Client: Which surface of the target does this binder cover?

Consultant: A patch formed by helices and adjoining loops on an HPt domain-containing protein from Carboxylicivirga. All structures and binding effects discussed here are predicted, not measured.

Client: The target sequence is: MDVKNIFIKETSDNLAVLEQELVALVQPSKRALEIVIRTMHNIKGTAPMVGYNTLPIIAQPIEKAYNKALSSGEDIDHTMVDKTIHAVSILKDLLISEEAHTPQTKEEQKVLVDYFNSING

The binder is a nanobody, starting from: QVKLEESGGGLVQAGGSLRLSCAASGRLSDLSVVGWFRQTPGKERELVAAIRIREGLTHYADSVKGRFTISRDNAKSTVYLQMNSLKPEDTAVYYCAAFDLSDKSEYWGPGTQVTVSS

Computed backbone of the complex, before any changes:
């Protein structure tokens, strides 16, 4: 089985789990935080090896923000959850379609990355 | 400011159905999430169902899964809650709420009474 295809399948499955675990207006459980962290960590580490160079740019600041939240034990801002769900949607699109690389999508990526960088300090 | 108005509440027999509507004064596409909450006297409001406007993702409380369906009609700026197989436990005031989570704005309707008799 092609390594890239294994990555696509596993990452798609993990992103679908995230969409089920994250509910805007609902404080995420510790399990949900751990799933976000693990999924983003795996994308950051593995995506470049199979030719995905944009995915780590989105994943890295999200992983950092959720590690900080898990370590602090503080409630997560609903805006952060909203931005995470939006980022998951973009990651899914970028994972399965090169046609998702439009100027509009690049602007959305920038806005999301800027948001997470701002809360990471 | 977004103004929300609920309709469709009332008295219904157990096992019956009602459809709640929530009309918004602006475009739904300007909002992150629209949801239905309910409250019985002496208890805190609980989330019943929510829909993310951009993604179309829905969420339901465990107590209503399989019986209630949330949907939206962007052209009419309206969100619906179809409530089937109603139980006396569903008796509550139902509130529509809309959220723009980018700036933490939230808007609430005045509520509509749903009463399910045995």
């Amino acid at each position: 089985m092609d390594v890239k295809n294994i990555f696509i399948k596993e990452t798609s499955d993990n992103l679908a789990v995230l969409e089920q675990e994250l509910v805007a207006l609902v404080q995420p459980s510790k399990r949900a935080l751990e799933i976000v962290i693990r999924t983003m960590h795996n994308i950051k580490g593995t995506a470049p090896m199979v030719g995905y160079n944009t995915l780590p740019i989105i994943a890295q600041p999200i992983e950092k923000a959720y590690n900080k939240a898990l370590s602090s034990g503080e409630d997560i801002d609903h805006t952060m959850v909203d931005k995470t769900i939006h980022a998951v949607s973009i990651l899914k699109d970028l994972l399965i379609s090169e046609e998702a690389h439009t100027p509009q999508t690049k602007e959305e990526q920038k806005v999301l990355v800027d948001y997470f960088n701002s809360i990471n300090g | 400011q977004v103004k929300l108005e609920e309709s469709g509440g009332g008295l219904v027999q157990a096992g019956g159905s009602l459809r709640l509507s929530c009309a918004a004064s602006g475009r739904l596409s300007d909002l992150s999430v629209v949801g239905w909450f309910r409250q019985t006297p002496g208890k805190e409001r609980e989330l019943v169902a929510a829909i993310r406007i951009r993604e179309g993702l829905t969420h339901y409380a465990d107590s209503v899964k399989g019986r209630f369906t949330i949907s939206r009609d962007n052209a009419k700026s309206t969100v619906y809650l179809q409530m089937n197989s109603l139980k006396p436990e569903d008796t509550a005031v139902y509130y529509c709420a809309a959220f723009d989570l980018s700036d933490k704005s939230e808007y609430w309707g005045p509520g509509t009474q749903v009463t399910v008799s045995s």

With residues numbered sequentially along each chain, not by an antibody scheme, what does Leu101→Pro in the binder's CDR3 do?

Consultant: The starting design cannot be placed reliably on the target, so Leu101 has no assignable partners. The proline design ranks far higher and becomes the reference, the design that mutations are built on and compared with. Pro101 only grazes the target's Asp82, so the benefit may come from proline restricting the loop's shape.

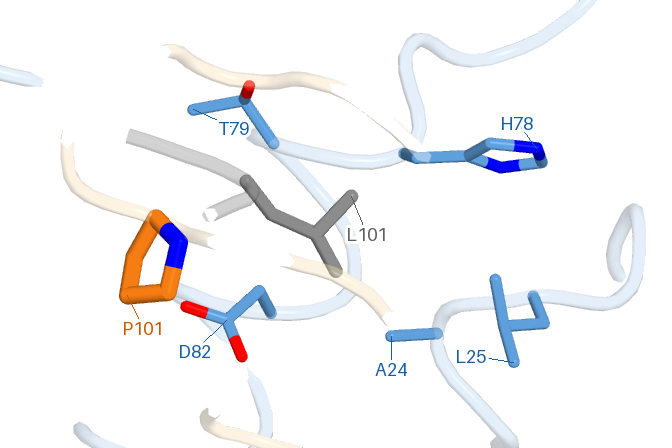
Leu101→Pro, with the old side chain gray, the new one orange, and target residues including His78, Thr79 and Asp82 blue. The close-ups each come from a single predicted structure, whose polar contacts are dashed; only those that persist from model to model count as bonds in the text.

Client: What about Phe99→Asp, also in CDR3?

Consultant: Phe99 lies against the target's Leu25, His78, Thr79 and Asp82. This design ranks far lower and is dropped. Asp99 keeps Leu25 and His78, hydrogen-bonding to the latter, while binder Glu106 loses its bond to His78 and settles against Leu25. In these surroundings, the small charged group probably cannot make up for the ring's broader coverage.

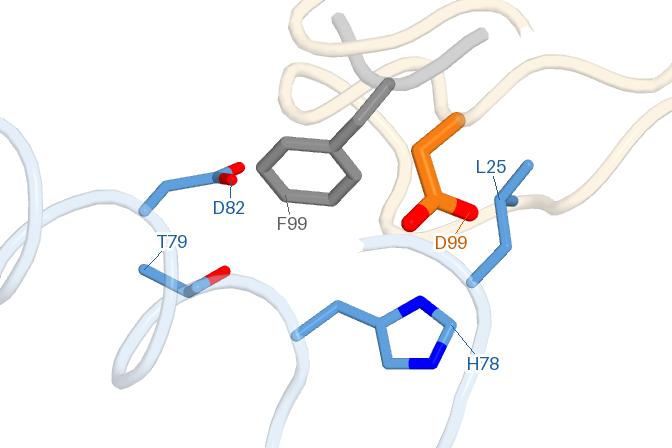
Phe99→Asp beside target Leu25, His78, Thr79 and Asp82.

Client: And Arg52→Leu in CDR2?

Consultant: Arg52 forms a salt bridge with target Asp82 and rests on Ile85. With leucine, the design ranks far lower, so arginine stays. No dependable pose emerges. Leucine could supply nonpolar contact but no charge or side-chain hydrogen bonds, which suggests that arginine's polar tip matters.

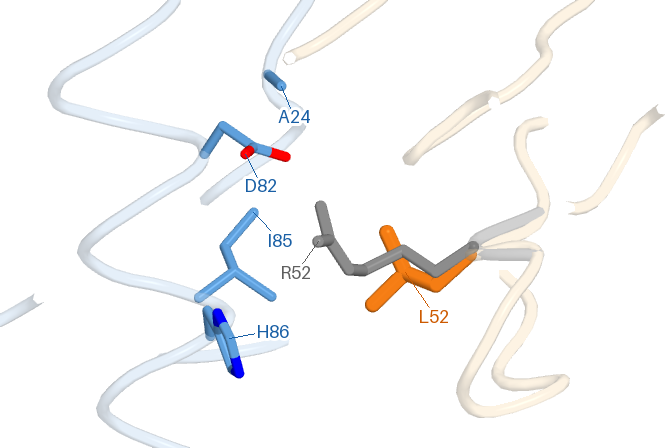
Arg52→Leu laid onto the earlier design's pose, near target Ala24, Asp82, Ile85 and His86.

Client: How does Glu106→Ala fare?

Consultant: This CDR3 glutamate touches target His78 and hydrogen-bonds to it. The alanine design ranks far below the reference and is set aside. Its placement is uncertain, plausibly because a methyl group has neither the reach nor the polarity to secure this end of the loop.

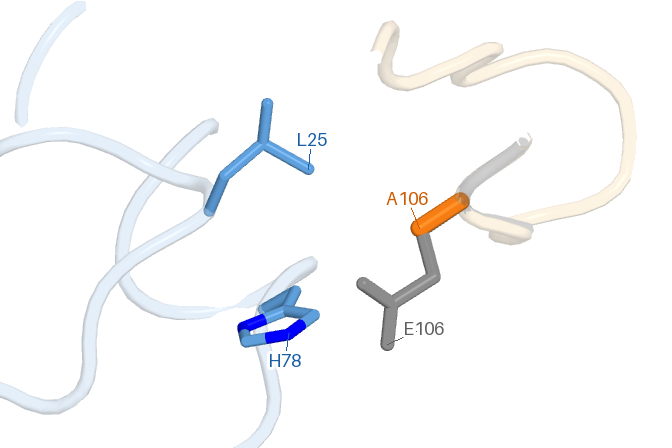
Glu106→Ala superposed on the earlier pose, with target Leu25 and His78.

Client: What happens with Thr58→Ile?

Consultant: Thr58, in CDR2, hydrogen-bonds through its backbone to target Gln20. The ranking is essentially unchanged, and the reference keeps threonine. Ile58 makes the same bond, and binder Leu57 gains contact with target Ile85. A main-chain interaction probably depends little on which of these two branched side chains is attached.

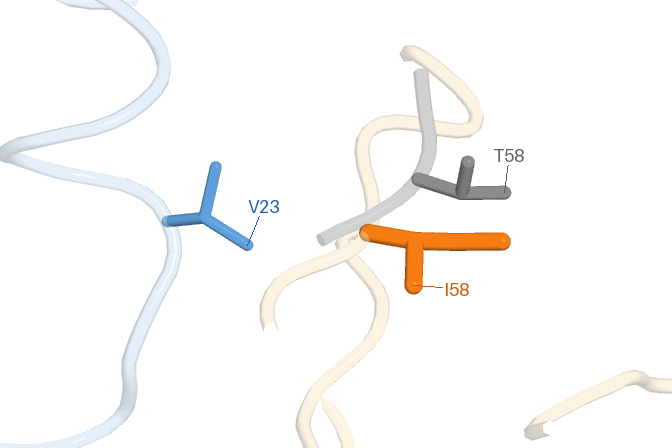
Thr58→Ile shown with target Val23.

Client: Suppose Val33→Ala and Phe99→Asp are made together.

Consultant: Val33, in CDR1, sits against target Leu25, and Phe99 covers Leu25, His78, Thr79 and Asp82. The pair ranks higher, and both mutations enter the reference. Both new residues touch Leu25, and Asp99 also contacts and hydrogen-bonds to His78. Binder Ser32 gains packing against target Asp82, as does binder Arg52 against Ala24. The binder gives up Phe37's contact with target Val26 and the hydrogen bonds from Arg54 to target His86 and Glu106 to His78.

Since Asp99 alone ranks far lower, Ala33 makes the difference in its presence, perhaps by letting the loops settle differently around Leu25. Whether Ala33 helps by itself is unknown.

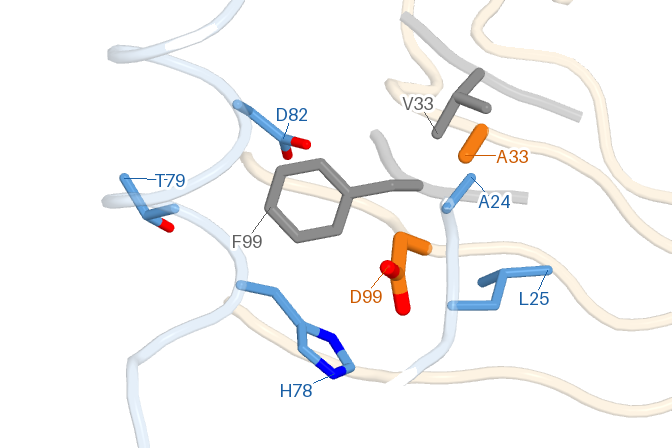
Val33→Ala and Phe99→Asp among target Ala24, Leu25, His78, Thr79 and Asp82.

Client: What of Ser32→Arg with Pro101→Ser?

Consultant: Ser32, in CDR1, touches and hydrogen-bonds to target Asp82, while Pro101 brushes Thr79 and Asp82. This combination ranks far lower, and neither mutation is kept. Arg32 forms a salt bridge with Asp82, bonds to target His78 and reaches Ala24, but Ser101 has no consistent partner. Binder Arg52 loses target Leu22 and Ala24, and binder Arg54 loses His86. A displaced CDR2 or a looser CDR3 could be responsible; the two mutations cannot be separated.

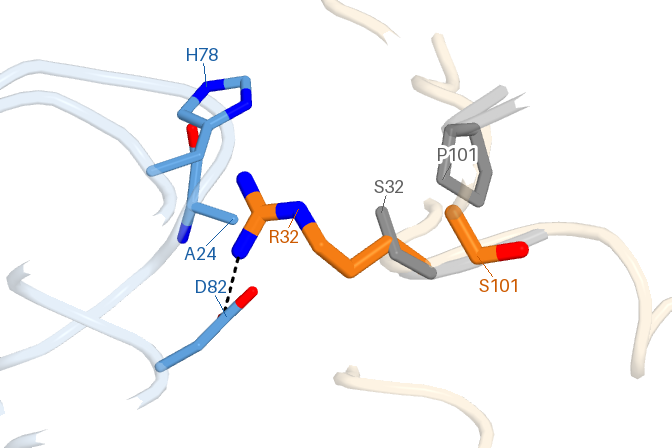
Ser32→Arg and Pro101→Ser near target Ala24, His78 and Asp82, with the old binder laid onto the new pose.

Client: How does Lys104→Arg compare?

Consultant: Lys104, in CDR3, makes only glancing contact with target Asp77 and Thr79. Arginine ranks lower, so lysine remains. Arg104 presses against Asp77 and forms a salt bridge, while binder Ser32 loses its packing on target Asp82. That loss may outweigh the new charge pair, though the contacts leave the cause unclear.

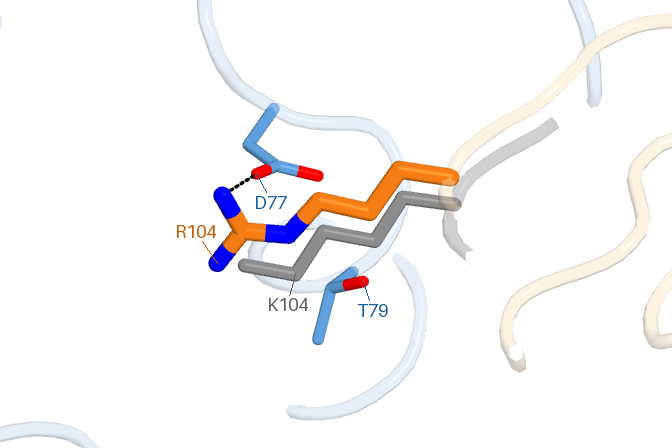
Lys104→Arg next to target Asp77 and Thr79.

Client: And Arg54→Asp?

Consultant: Arg54, in CDR2, leans on target His86. Reversing its charge gives a design that ranks far lower and is discarded. There is no reliable pose to inspect, but aspartate is much shorter and may be repelled by the target's nearby Asp82.

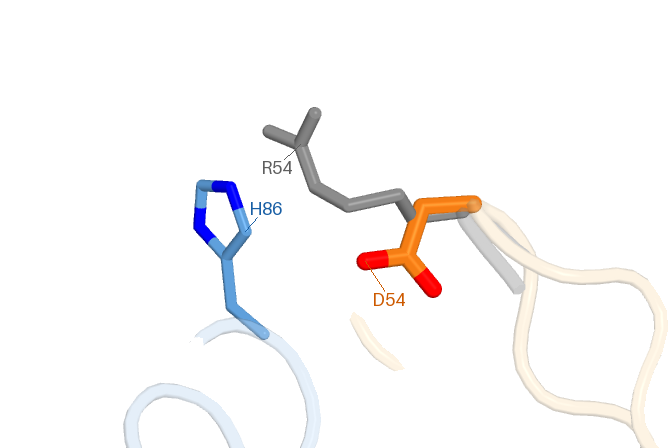
Arg54→Asp placed on the earlier pose, beside target His86.

Client: What does Leu57→Ala do?

Consultant: Leu57, also in CDR2, rests against target Glu19. The design ranks far lower, leaving the reference as it is. The binder no longer has a well-defined position, which suggests that alanine removes useful packing against this helix.

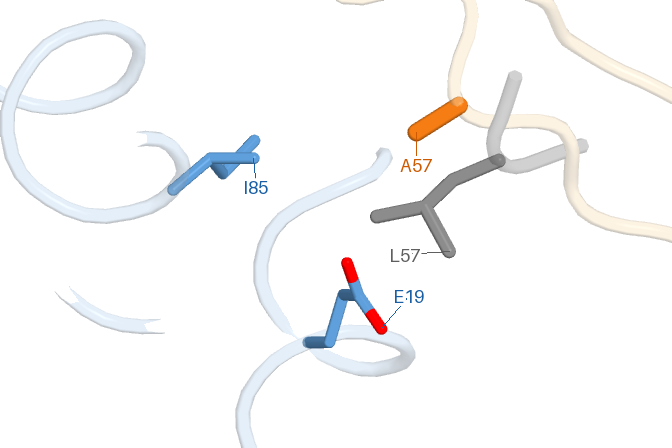
Leu57→Ala with target Glu19 and Ile85.

Client: What about Gly35→Ala in CDR1?

Consultant: Gly35 lies just within reach of target Leu25. Alanine ranks far lower and is not adopted. It touches Leu25 just as lightly, so the contacts do not explain the result. The added methyl might crowd the nanobody's own structure.

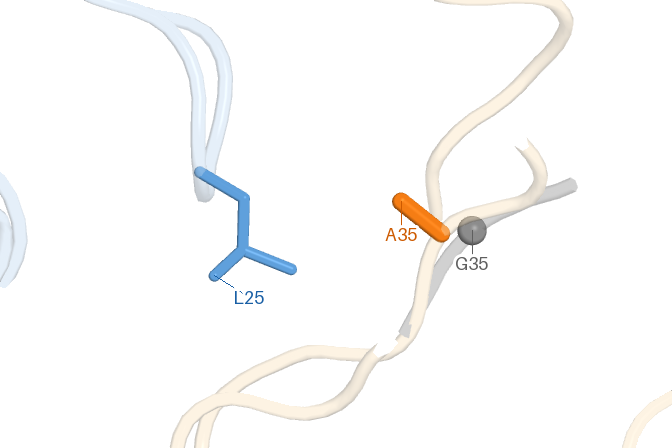
Gly35→Ala near target Leu25.

Client: How does Glu106→Gln turn out?

Consultant: In the current reference, Glu106 only skims target Leu25 and His78. Glutamine ranks higher, and this design becomes the reference. Gln106 hydrogen-bonds to the backbone of Leu25. Binder Phe37 regains target Val26, binder Ala50 meets Leu25, and Thr58's backbone bond to target Gln20 returns. Glutamine keeps glutamate's length but sheds the charge and can donate a hydrogen bond, which probably suits the target loop's backbone.

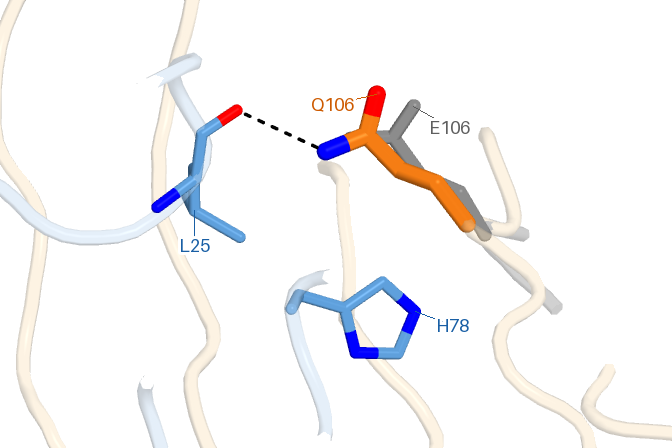
Glu106→Gln alongside target Leu25 and His78.

Client: And Leu57→Phe together with Ser105→Asp?

Consultant: Leu57 contacts target Glu19, and Ser105, in CDR3, makes a backbone hydrogen bond to target His78. The design ranks lower, so neither carries forward. Phe57 still meets Glu19, but Asp105 scarcely reaches His78, which bonds to binder Asp103's backbone instead. Binder Thr58 loses its bond to target Gln20, and binder His59 loses those to Leu22 and Ala24. This frayed CDR2 network may explain the drop, though either mutation could cause it.

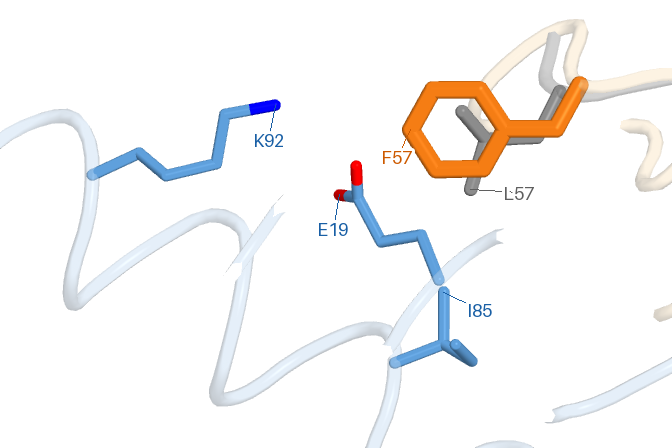
Leu57→Phe with target Glu19, Ile85 and Lys92.

Client: What comes of Ala97→Arg?

Consultant: Ala97, at the base of CDR3, lightly touches target Leu25. Arginine ranks far below it, and alanine stays. Arg97 lies against Leu25 and bonds to its backbone, but binder Phe37, Arg52 and Thr58 lose their respective contacts with target Val26, Ala24 and Gln20. The long side chain probably wedges the surrounding surfaces apart.

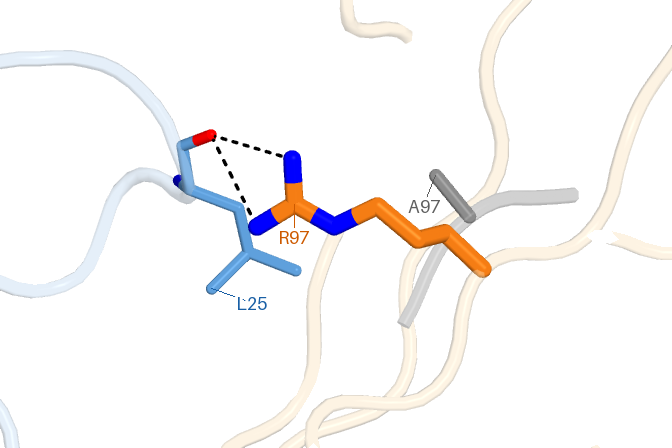
Ala97→Arg beside target Leu25.

Client: How about Leu57→Arg plus His59→Ile in CDR2?

Consultant: Leu57 sits on target Glu19. His59 hydrogen-bonds to the target backbone at Glu19, Leu22 and Ala24, and nestles against Gln20, Val23 and Ala24. The pair ranks far lower and is not retained. No trustworthy pose results. Isoleucine cannot reproduce histidine's side-chain hydrogen bonds, a plausible cause, but Arg57 may contribute too.

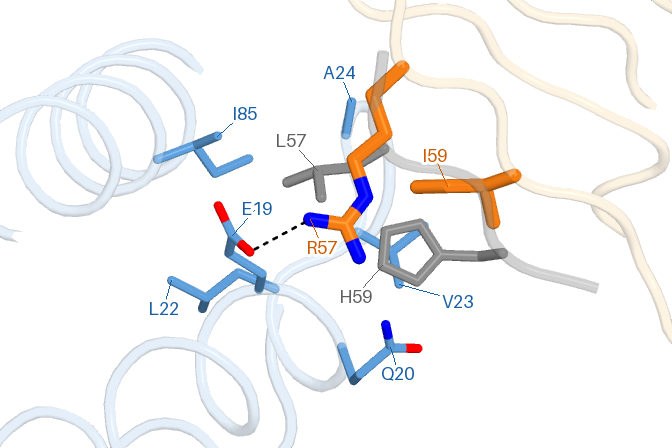
Leu57→Arg and His59→Ile among target Glu19, Gln20, Leu22, Val23, Ala24 and Ile85.

Client: What about Glu55→Asp with Asp99→Tyr?

Consultant: Glu55, in CDR2, contacts target Ile85, while Asp99 contacts Leu25 and His78. Together the mutations rank far lower, and the reference stands. The binder's placement becomes uncertain. Asp55 may fall short of Ile85, or tyrosine may not fit the present arrangement around Leu25; this design cannot distinguish the two.

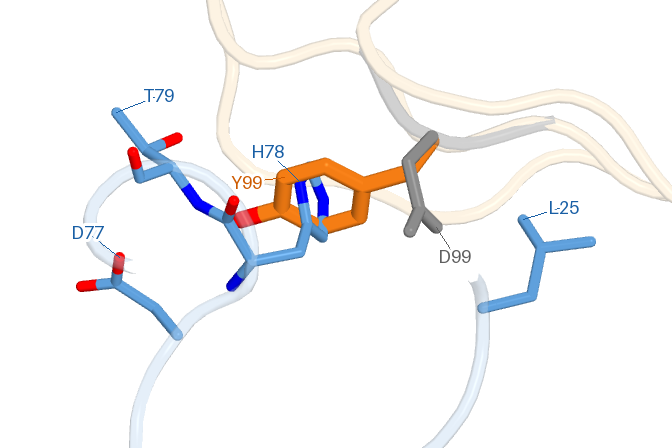
Asp99→Tyr overlaid on the earlier pose, with target Leu25, Asp77, His78 and Thr79.

Client: And Gln106→Leu?

Consultant: Gln106 hydrogen-bonds to the backbone of target Leu25. The leucine design ranks far lower, so glutamine is kept. Leu106 touches Leu25 without that bond. Binder Phe37 and Ala50 lose their packing on target Val26 and Leu25, and binder Arg52 loses its bond to Leu22. Taken with alanine and glutamate here, this suggests a need for a long polar side chain, preferably a neutral donor.

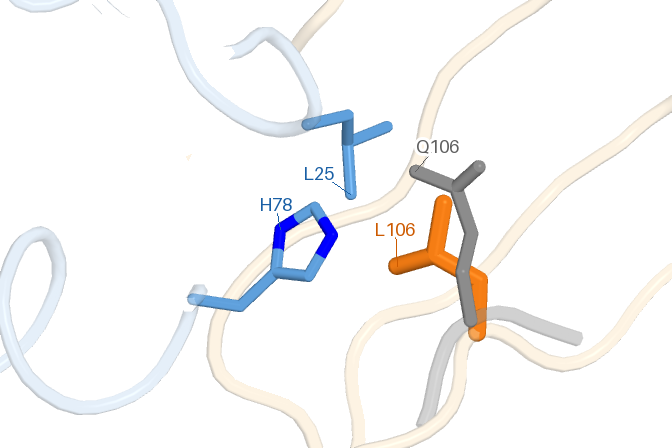
Gln106→Leu near target Leu25 and His78.

Client: Which design ranks highest overall?

Consultant: The one carrying Val33→Ala, Phe99→Asp, Leu101→Pro and Glu106→Gln. It ranks far higher than the start, and its interface is predicted with confidence.

Its sequence is: QVKLEESGGGLVQAGGSLRLSCAASGRLSDLSAVGWFRQTPGKERELVAAIRIREGLTHYADSVKGRFTISRDNAKSTVYLQMNSLKPEDTAVYYCAADDPSDKSQYWGPGTQVTVSS

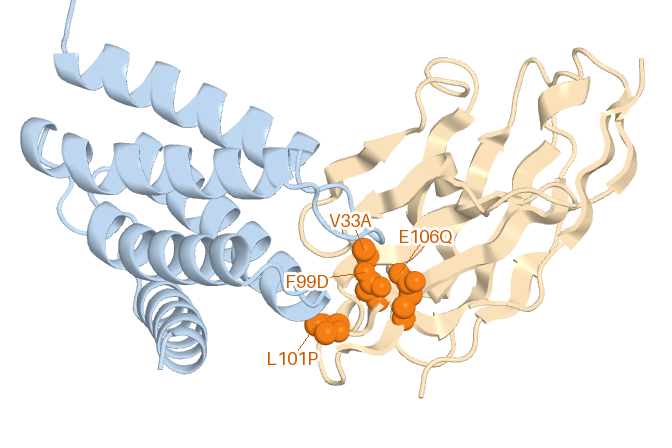
The whole final complex, with the target pale blue, the binder pale orange, and side chains that differ from the start as orange spheres.

Client: So what does this target want from a binder?

Consultant: The predictions favor a close fit around the target's Leu25 and Val26. Binder framework residues Phe37 and Leu47 cover both, while the small Ala33 and Ala50 meet Leu25. Binder Gly35 and Ala97 are best left small. The backbone of that target loop appears to want hydrogen-bond partners, supplied by binder Arg52, His59 and Gln106. Nearby, binder Leu57 provides bulk against target Glu19, and Thr58's backbone bonds to target Gln20.

Across the rest of the patch, the favored design pairs binder Arg54 with target Asp82 and binder Lys104 with target Asp77, while binder Arg52 and Glu55 cover Ile85. CDR3 offers backbone hydrogen bonds to target His78 and Thr79, probably helped by the rigidity of its Pro101. Binder Asp99 is favored only alongside Ala33.

The predictions argue against replacing the binder's arginines at 52 and 54 with nonpolar or acidic residues, trimming Leu57, or making position 106 nonpolar. They also warn against trusting a new salt bridge or hydrogen bond on its own: designs with arginine at 32, 97 or 104 all gain one, lose contacts elsewhere and rank lower.